Designing a minibinder against the toxin RelE

The target is RelE, an addiction module toxin from Streptomycetaceae. The site considered here combines several strands, a helix and adjoining loops.

Target sequence: MTADRPWSIDFPERLNEVFAHLSPGERHAIYDALKLLADDPRAGAEEPVTGAELRRQLTAPAEDSGGRVTILYRIHDDETRLELIWFLAGP

Starting 64-residue minibinder: QDFPLPENPTPEEKEEFAKEVKKLLEEYSSISIKMGLKLIDSEKDIDKKYYIARFAHDIIKENQ

Co-folded model of the target and the binder:
């Protein structure tokens, strides 16, 4: 029952506007984080501290702004799918 | 600034928490936070709305 391929990433269209307003470095940091999550979706911290449902992943600092982005996502084990919910760059 | 959360909130309590978080988010001008306001406002599933609001609340608190 364990998936033997990278997890699919569900990037809903509503996130495109936020993504487009991030710096090139922030977008790059998000892509790097998503590559890691597709290979190991449980790498991110749990929220609310269960093993499987809702998680967040902090990116590396963006090379151009120094800012980090937190990615909120949900794990769908039965579909081998990660649902992206929100990107939050610092205020 | 913390919003106390019941351990097993009712749908009404989840909605009230989401309203309080929206007020907190309105103090910020970043595009990602404005998207969070739109997500909370547009989400019809109370459990998903609640999770988005909790996420925003926790991240804002961690960055303060």
């Amino acid at each position: 029952m364990t998936a033997d391929r990278p997890w699919s990433i569900d990037f809903p269209e509503r996130l495109n506007e936020v993504f487009a307003h991030l710096s090139p470095g922030e977008r790059h940091a998000i892509y790097d984080a998503l590559k890691l999550l597709a290979d190991d979706p449980r790498a991110g911290a749990e929220e609310p501290v269960t093993g499987a449902e809702l998680r967040r992943q902090l990116t590396a600092p963006a090379e151009d702004s120094g800012g980090r982005v937190t990615i909120l996502y949900r794990i769908h084990d039965d579909e081998t799918r990660l649902e992206l919910i929100w990107f939050l760059a610092g205020p | 600034q913390d919003f106390p959360l019941p351990e097993n909130p009712t749908p009404e309590e989840k909605e009230e928490f989401a309203k309080e978080v929206k007020k907190l988010l309105e103090e910020y001008s970043s595009i990602s936070i404005k998207m969070g306001l739109k997500l909370i406002d547009s989400e019809k599933d109370i459990d998903k709305k609640y999770y988005i609001a909790r996420f925003a609340h926790d991240i804002i608190k961690e960055n303060q």

All structures and effects on binding described here are computed predictions, not laboratory measurements. Each design modifies the running best, initially the starting sequence, and only improvements are carried forward. Target residues are always labelled as such; all others belong to the binder.

1. Does I33V+N63M reduce binding to the target? Result: No, predicted binding holds. Position 33, in helix 2, loses a carbon, and position 63, in helix 3, becomes nonpolar. Neither this design nor the start can be placed reliably on the target, so there are no contacts to interpret.

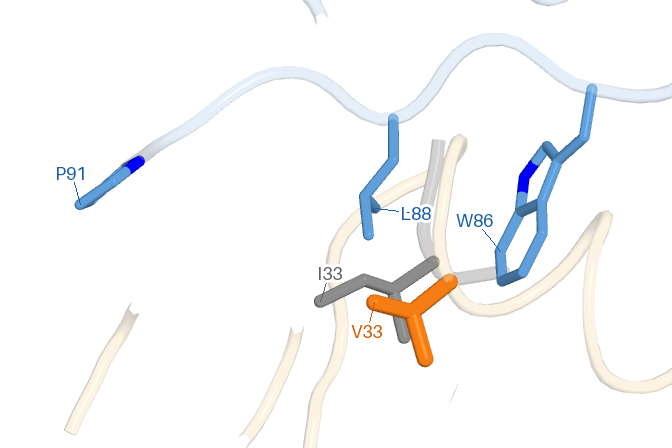
I33V with target W86, L88 and P91; close-ups show the old side chain in gray, the new in orange and target residues in blue. Only one of the repeated predictions is pictured each time, with dashes for its possible hydrogen bonds; some don't hold up in repeat predictions, and the text doesn't count them.

2. Should K38R+E62R be considered a downgrade from the running best? Result: No, it is predicted to be a lateral move. R38, in helix 2, forms a salt bridge with target E17, while R62, in helix 3, lies near the equally positive target R56. Attraction and repulsion may cancel.

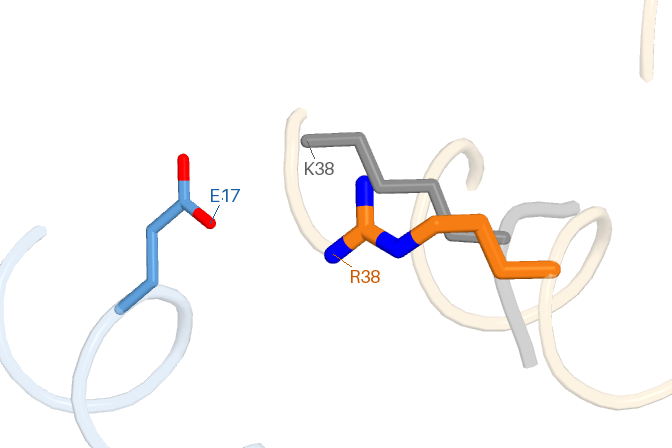
K38R with target E17.

3. Does I33W+G36L outperform the running best? Result: No, modelled performance is on par. Adding nonpolar bulk at these two helix 2 positions leaves the binder's placement uncertain, and the start remains the running best.

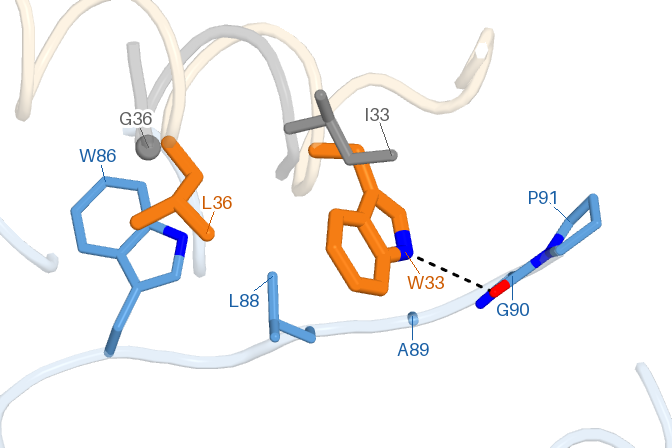
I33W+G36L with target W86, L88 and P91.

4. How does M35L+Y51Q affect binding? Result: Favourably; predicted binding improves. The binder now adopts a defined position, with L35, in helix 2, against target R14, V18 and W86, and Q51, in helix 3, against target V49 and L54. Leucine is less flexible than methionine and glutamine slimmer than tyrosine, so either could improve the fit. Both are kept.

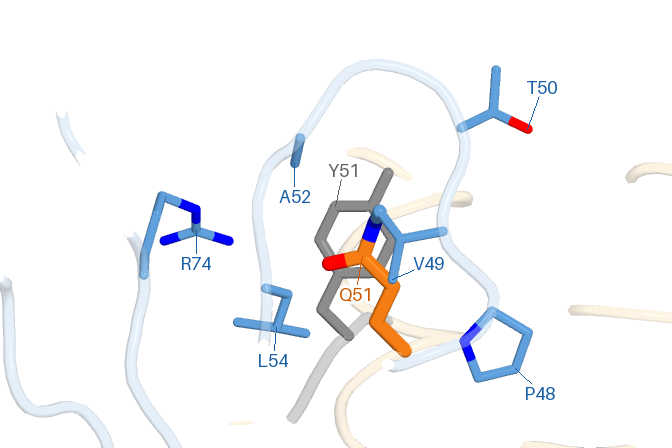
Y51Q with target V49, L54 and R74.

5. Does E26S+A56V compromise recognition of the target? Result: Yes, predicted recognition suffers severely. E26, in helix 1, has no stable target contact, whereas A56, in helix 3, rests against target W86. The new design has no reliable placement. Branched valine may crowd the tryptophan, though E26S could also contribute.

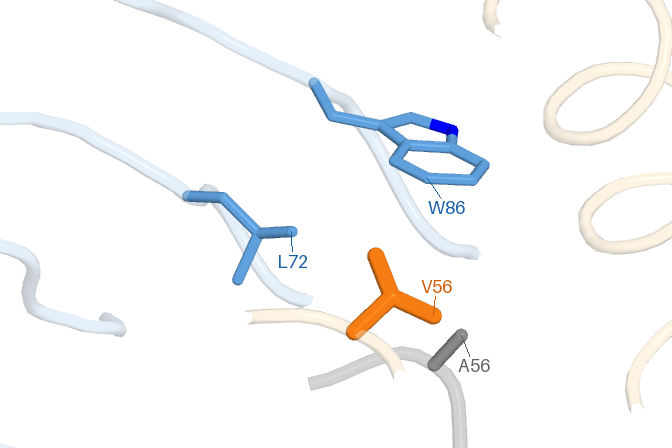
A56V with target L72 and W86.

6. Does G36M+R54I reduce binding? Result: Yes, predicted binding drops sharply. Beforehand, G36 grazes target W86 and R54, in helix 3, lies against target P48; afterwards, the binding position is unresolved. Methionine may be too long, or isoleucine a poor replacement for arginine's flexible, charged chain.

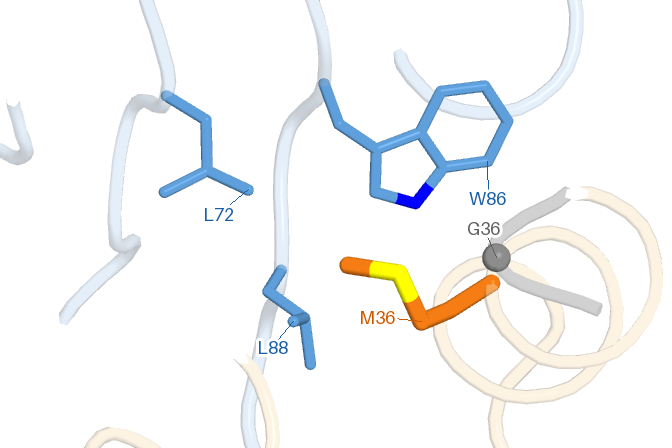
G36M with target L72, W86 and L88.

7. Is R54K a downgrade from the running best? Result: No, it is computed to be essentially a lateral move. Lysine only brushes target P48 and V49, where arginine sits firmly against the proline. Close packing here seems dispensable, at least with a long, positive side chain. R54 stays.

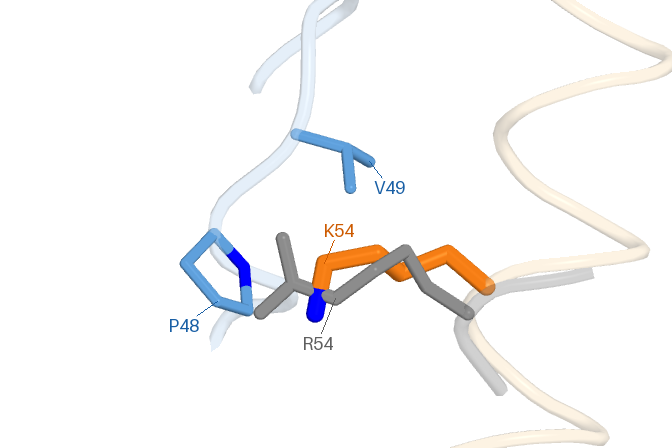
R54K with target P48 and V49.

8. Does S32I+G36T outperform the running best? Result: Yes, by a wide predicted margin. In helix 2, S32 makes a backbone hydrogen bond with target W86, whereas I32 nestles among target V18, H21, L22 and L88. T36 replaces glycine's glancing contact with both packing and a hydrogen bond to target W86. Elsewhere, L35 gains target E17 and H21, I31 loses target E17 and V18, and I33 loses target L88. The pair plausibly fills a hydrophobic patch while preserving a polar link to the tryptophan. Both are kept.

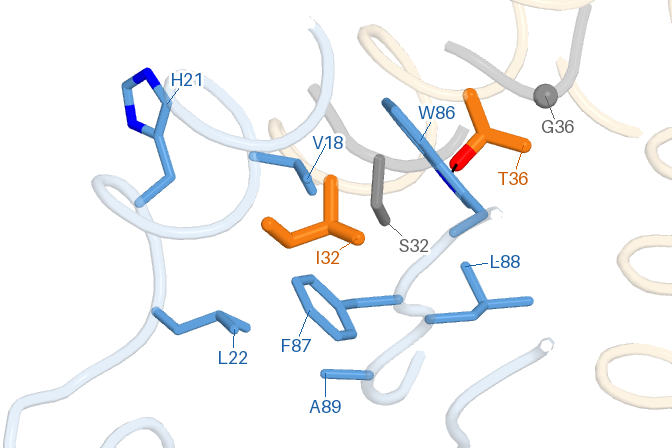
S32I+G36T with target V18, H21, L22, W86 and L88.

9. What is the effect of L35R+L39E on binding? Result: Unfavourable; predicted binding suffers greatly. Both helix 2 leucines contact target W86, and L35 also meets target E17, V18 and H21. With charges in their place, the model finds no dependable arrangement, probably because burying charged groups against this largely nonpolar surface is costly.

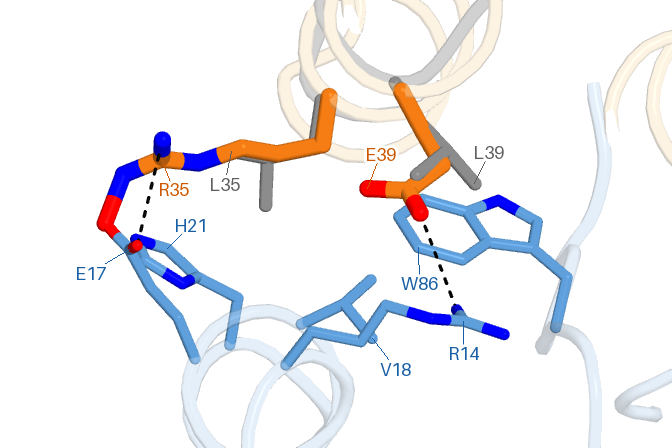
L35R+L39E with target R14, E17, V18, H21 and W86.

10. Does E26K+L39V compromise recognition? Result: No, modelled recognition improves. V39 retains leucine's contact with target W86, and position 26 still has no lasting partner. The contacts do not explain the gain, which could reflect valine's smaller size or the charge reversal. Both substitutions are carried forward.

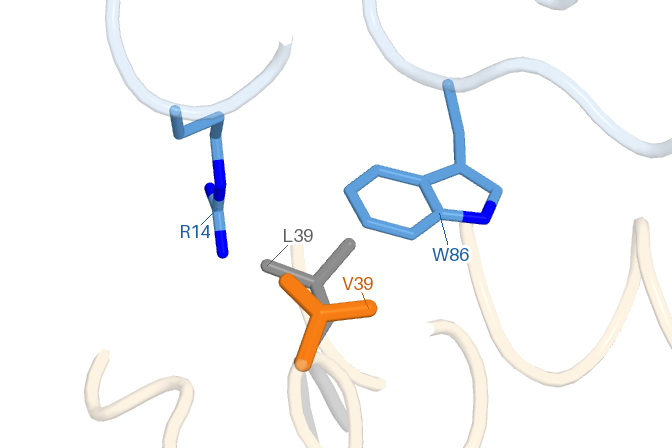
L39V with target R14 and W86.

11. Does I31V+L35M reduce binding? Result: Yes, it reduces predicted binding. In helix 2, V31 still touches target H21, and M35 still touches target E17, V18, H21 and W86. With the partners unchanged, the cause is unclear; smaller valine or more flexible methionine may fit less snugly.

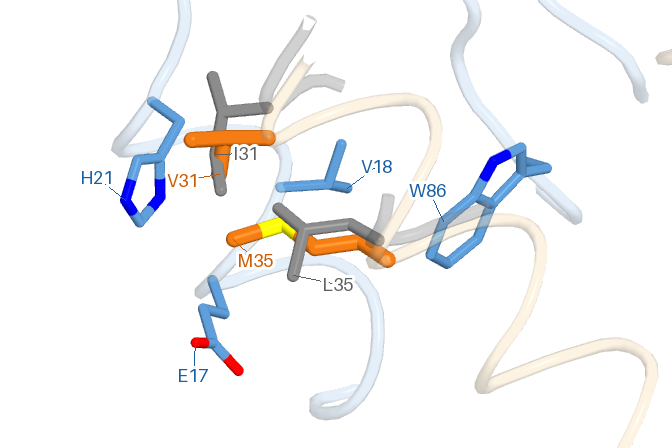
I31V+L35M with target E17, V18, H21 and W86.

12. Should Y50R+E62D be considered a downgrade? Result: Yes, a steep predicted downgrade. In the running best, Y50, in helix 3, leans on target V49, and E62 forms a salt bridge with target R56. The new design cannot be positioned with confidence. Arginine may cover the valine less well than a ring does, and aspartate may be too short for the bridge.

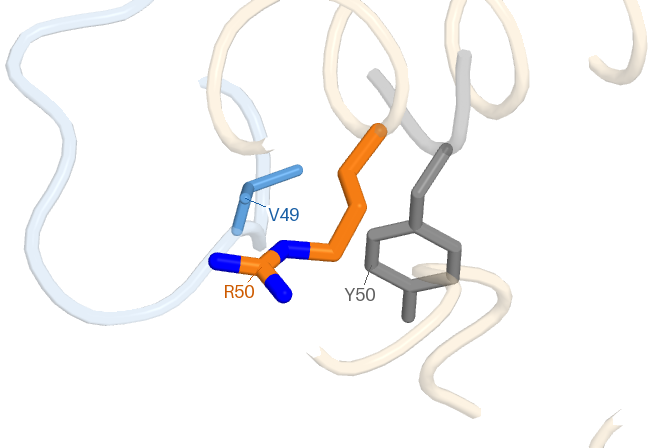
Y50R, overlaid on the earlier design's pose, with target V49.

13. Does K48L outperform the running best? Result: Yes, it is predicted to bind better. K48, in helix 3, has no consistent partner, while L48 lies against target R14. Leucine can cover the arginine's hydrocarbon stem without bringing another positive charge close, which may explain the gain. F55 loses its contact with target I71, but K48L is kept.

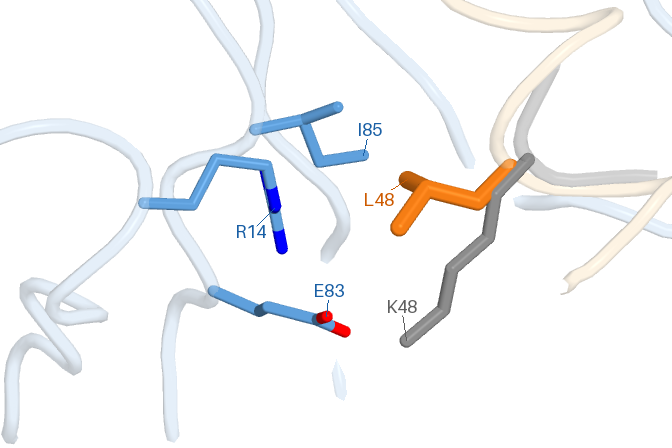
K48L with target R14, E83 and I85.

14. How does F55R+N63M affect binding? Result: Unfavourably; modelled binding suffers. F55, in helix 3, sits among target T70, L72, W86 and L88. R55 keeps the two leucines and forms a salt bridge with target E47, but gives up the threonine and tryptophan and presses against positive target R56. The binder shifts: I32 loses target L22 and L88, although new contacts appear, including a salt bridge from loop residue E43 to target R14. M63 touches target P91 just as asparagine does, making position 55 the likelier, though unproven, cause.

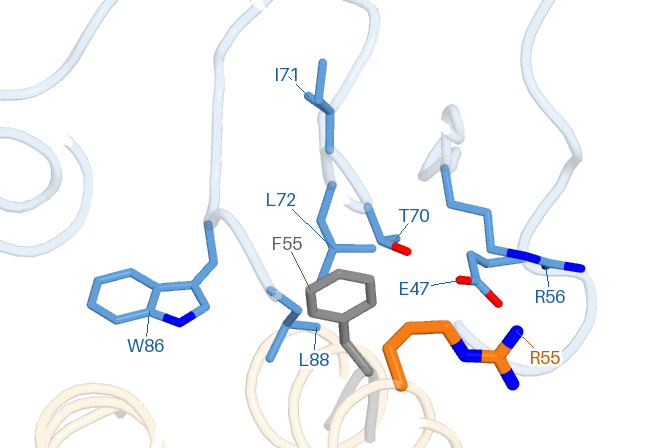
F55R with target E47, R56, L72, W86 and L88.

15. Does F55M+D58S compromise recognition? Result: Yes, predicted recognition is badly compromised. M55 keeps phenylalanine's partners, and S58, in helix 3, exchanges aspartate's proximity to negative target E47 for a hydrogen bond with target R56. These seemingly helpful contacts do not explain the loss. Methionine may fill the space less well than a ring, or aspartate may matter in an unseen way.

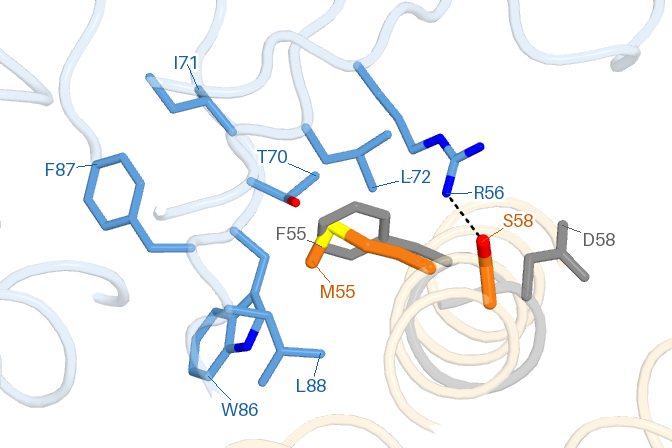
F55M+D58S with target R56, T70, L72, W86 and L88.

16. Does E43Q+D58W reduce binding? Result: Yes, predicted binding falls steeply. E43 has no persistent contact, and Q43 merely skims target R14. W58 removes the like charge near target E47 and lies against target R56, but E62 loses its salt bridge to that arginine and R54 loses target P48. The bulky ring may disrupt the charge pair, though E43Q cannot be excluded.

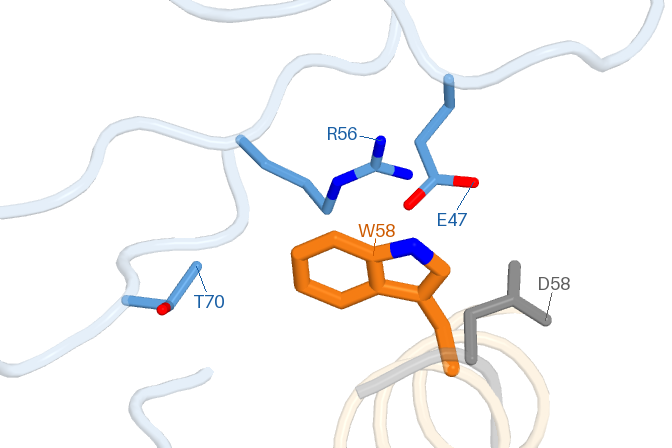
D58W with target E47, R56 and T70.

17. Is I52F a downgrade from the running best? Result: Yes, a large one in the prediction. I52, in helix 3, fits against target I85 and W86. F52 keeps both and reaches target R14, but L48 loses that arginine and R54 loses target P48. The ring appears too large, gaining a contact at its neighbours' expense.

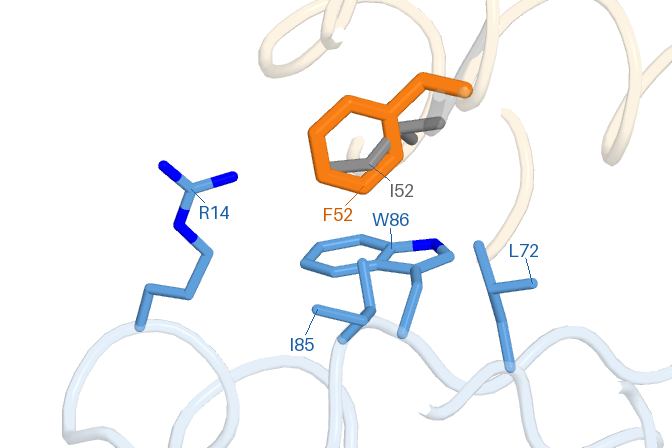
I52F with target R14, I85 and W86.

18. Does N63Q outperform the running best? Result: No, expected performance is on par. Q63 keeps the contact with target P91 and adds a hydrogen bond to the backbone of target G90. Near the ends of both chains, that bond may simply replace one with water. N63 stays.

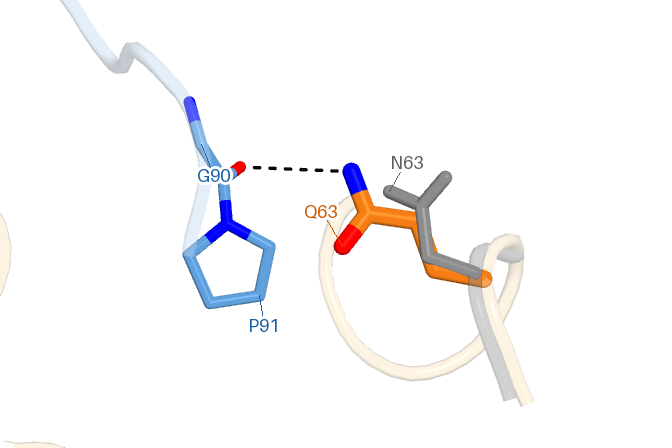
N63Q with target G90 and P91.

19. What is the effect of I52W+I59Q on binding? Result: Strongly unfavourable in the prediction. Beforehand, I52 contacts target I85 and W86, and I59, also in helix 3, contacts target R56, T70 and L88. Afterwards, no trustworthy placement emerges. Tryptophan may overfill position 52, as phenylalanine seems to, while polar glutamine may weaken the packing at 59.

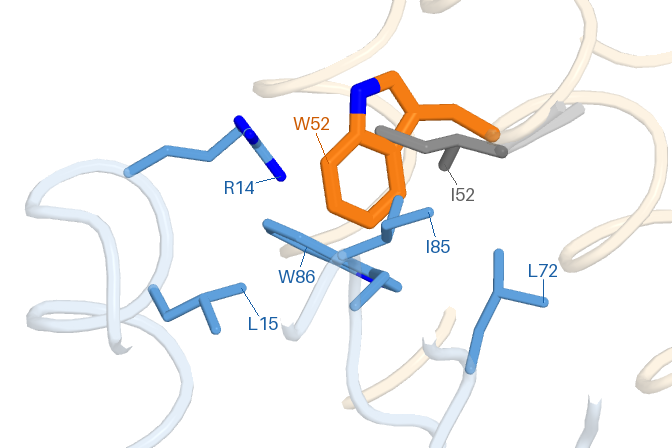
I52W, overlaid on the earlier design's pose, with target R14, I85 and W86.

The best overall is design 13, carrying E26K+S32I+M35L+G36T+L39V+K48L+Y51Q. It has a confidently modelled interface and is predicted to bind far better than the start.

Final sequence: QDFPLPENPTPEEKEEFAKEVKKLLKEYSSIIIKLTLKVIDSEKDIDLKYQIARFAHDIIKENQ

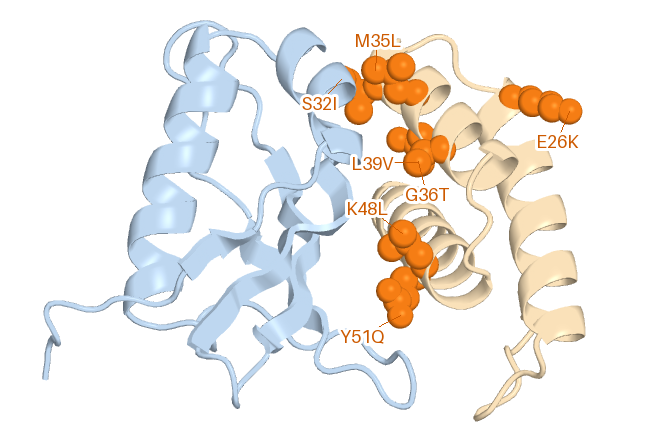
The final complex, with the target in pale blue, the binder in pale orange and side chains that differ from the start as orange spheres.

The predictions favour a binder whose helices 2 and 3 surround target W86 and L88 with closely sized, mostly nonpolar side chains. On helix 2, that means aliphatic I31, I32 and L35 against the target helix, with small, hydrogen-bonding T36 and compact V39 against the tryptophan. On helix 3, it means leucine at 48 beside target R14, isoleucine at 52 and 59, an aromatic ring at 55 and probably a small residue at 56.

Around this core, Y50 and a long, positive residue at 54 meet the loop bearing target P48 and V49, Q51 hydrogen-bonds to target R74, and E62 pairs with target R56. The predictions disfavour aromatic bulk at 52. Less certainly, because these changes come in pairs, they also disfavour charges at 35 and 39, a long side chain at 36, a polar one at 59, and replacing Y50, F55, D58 or E62.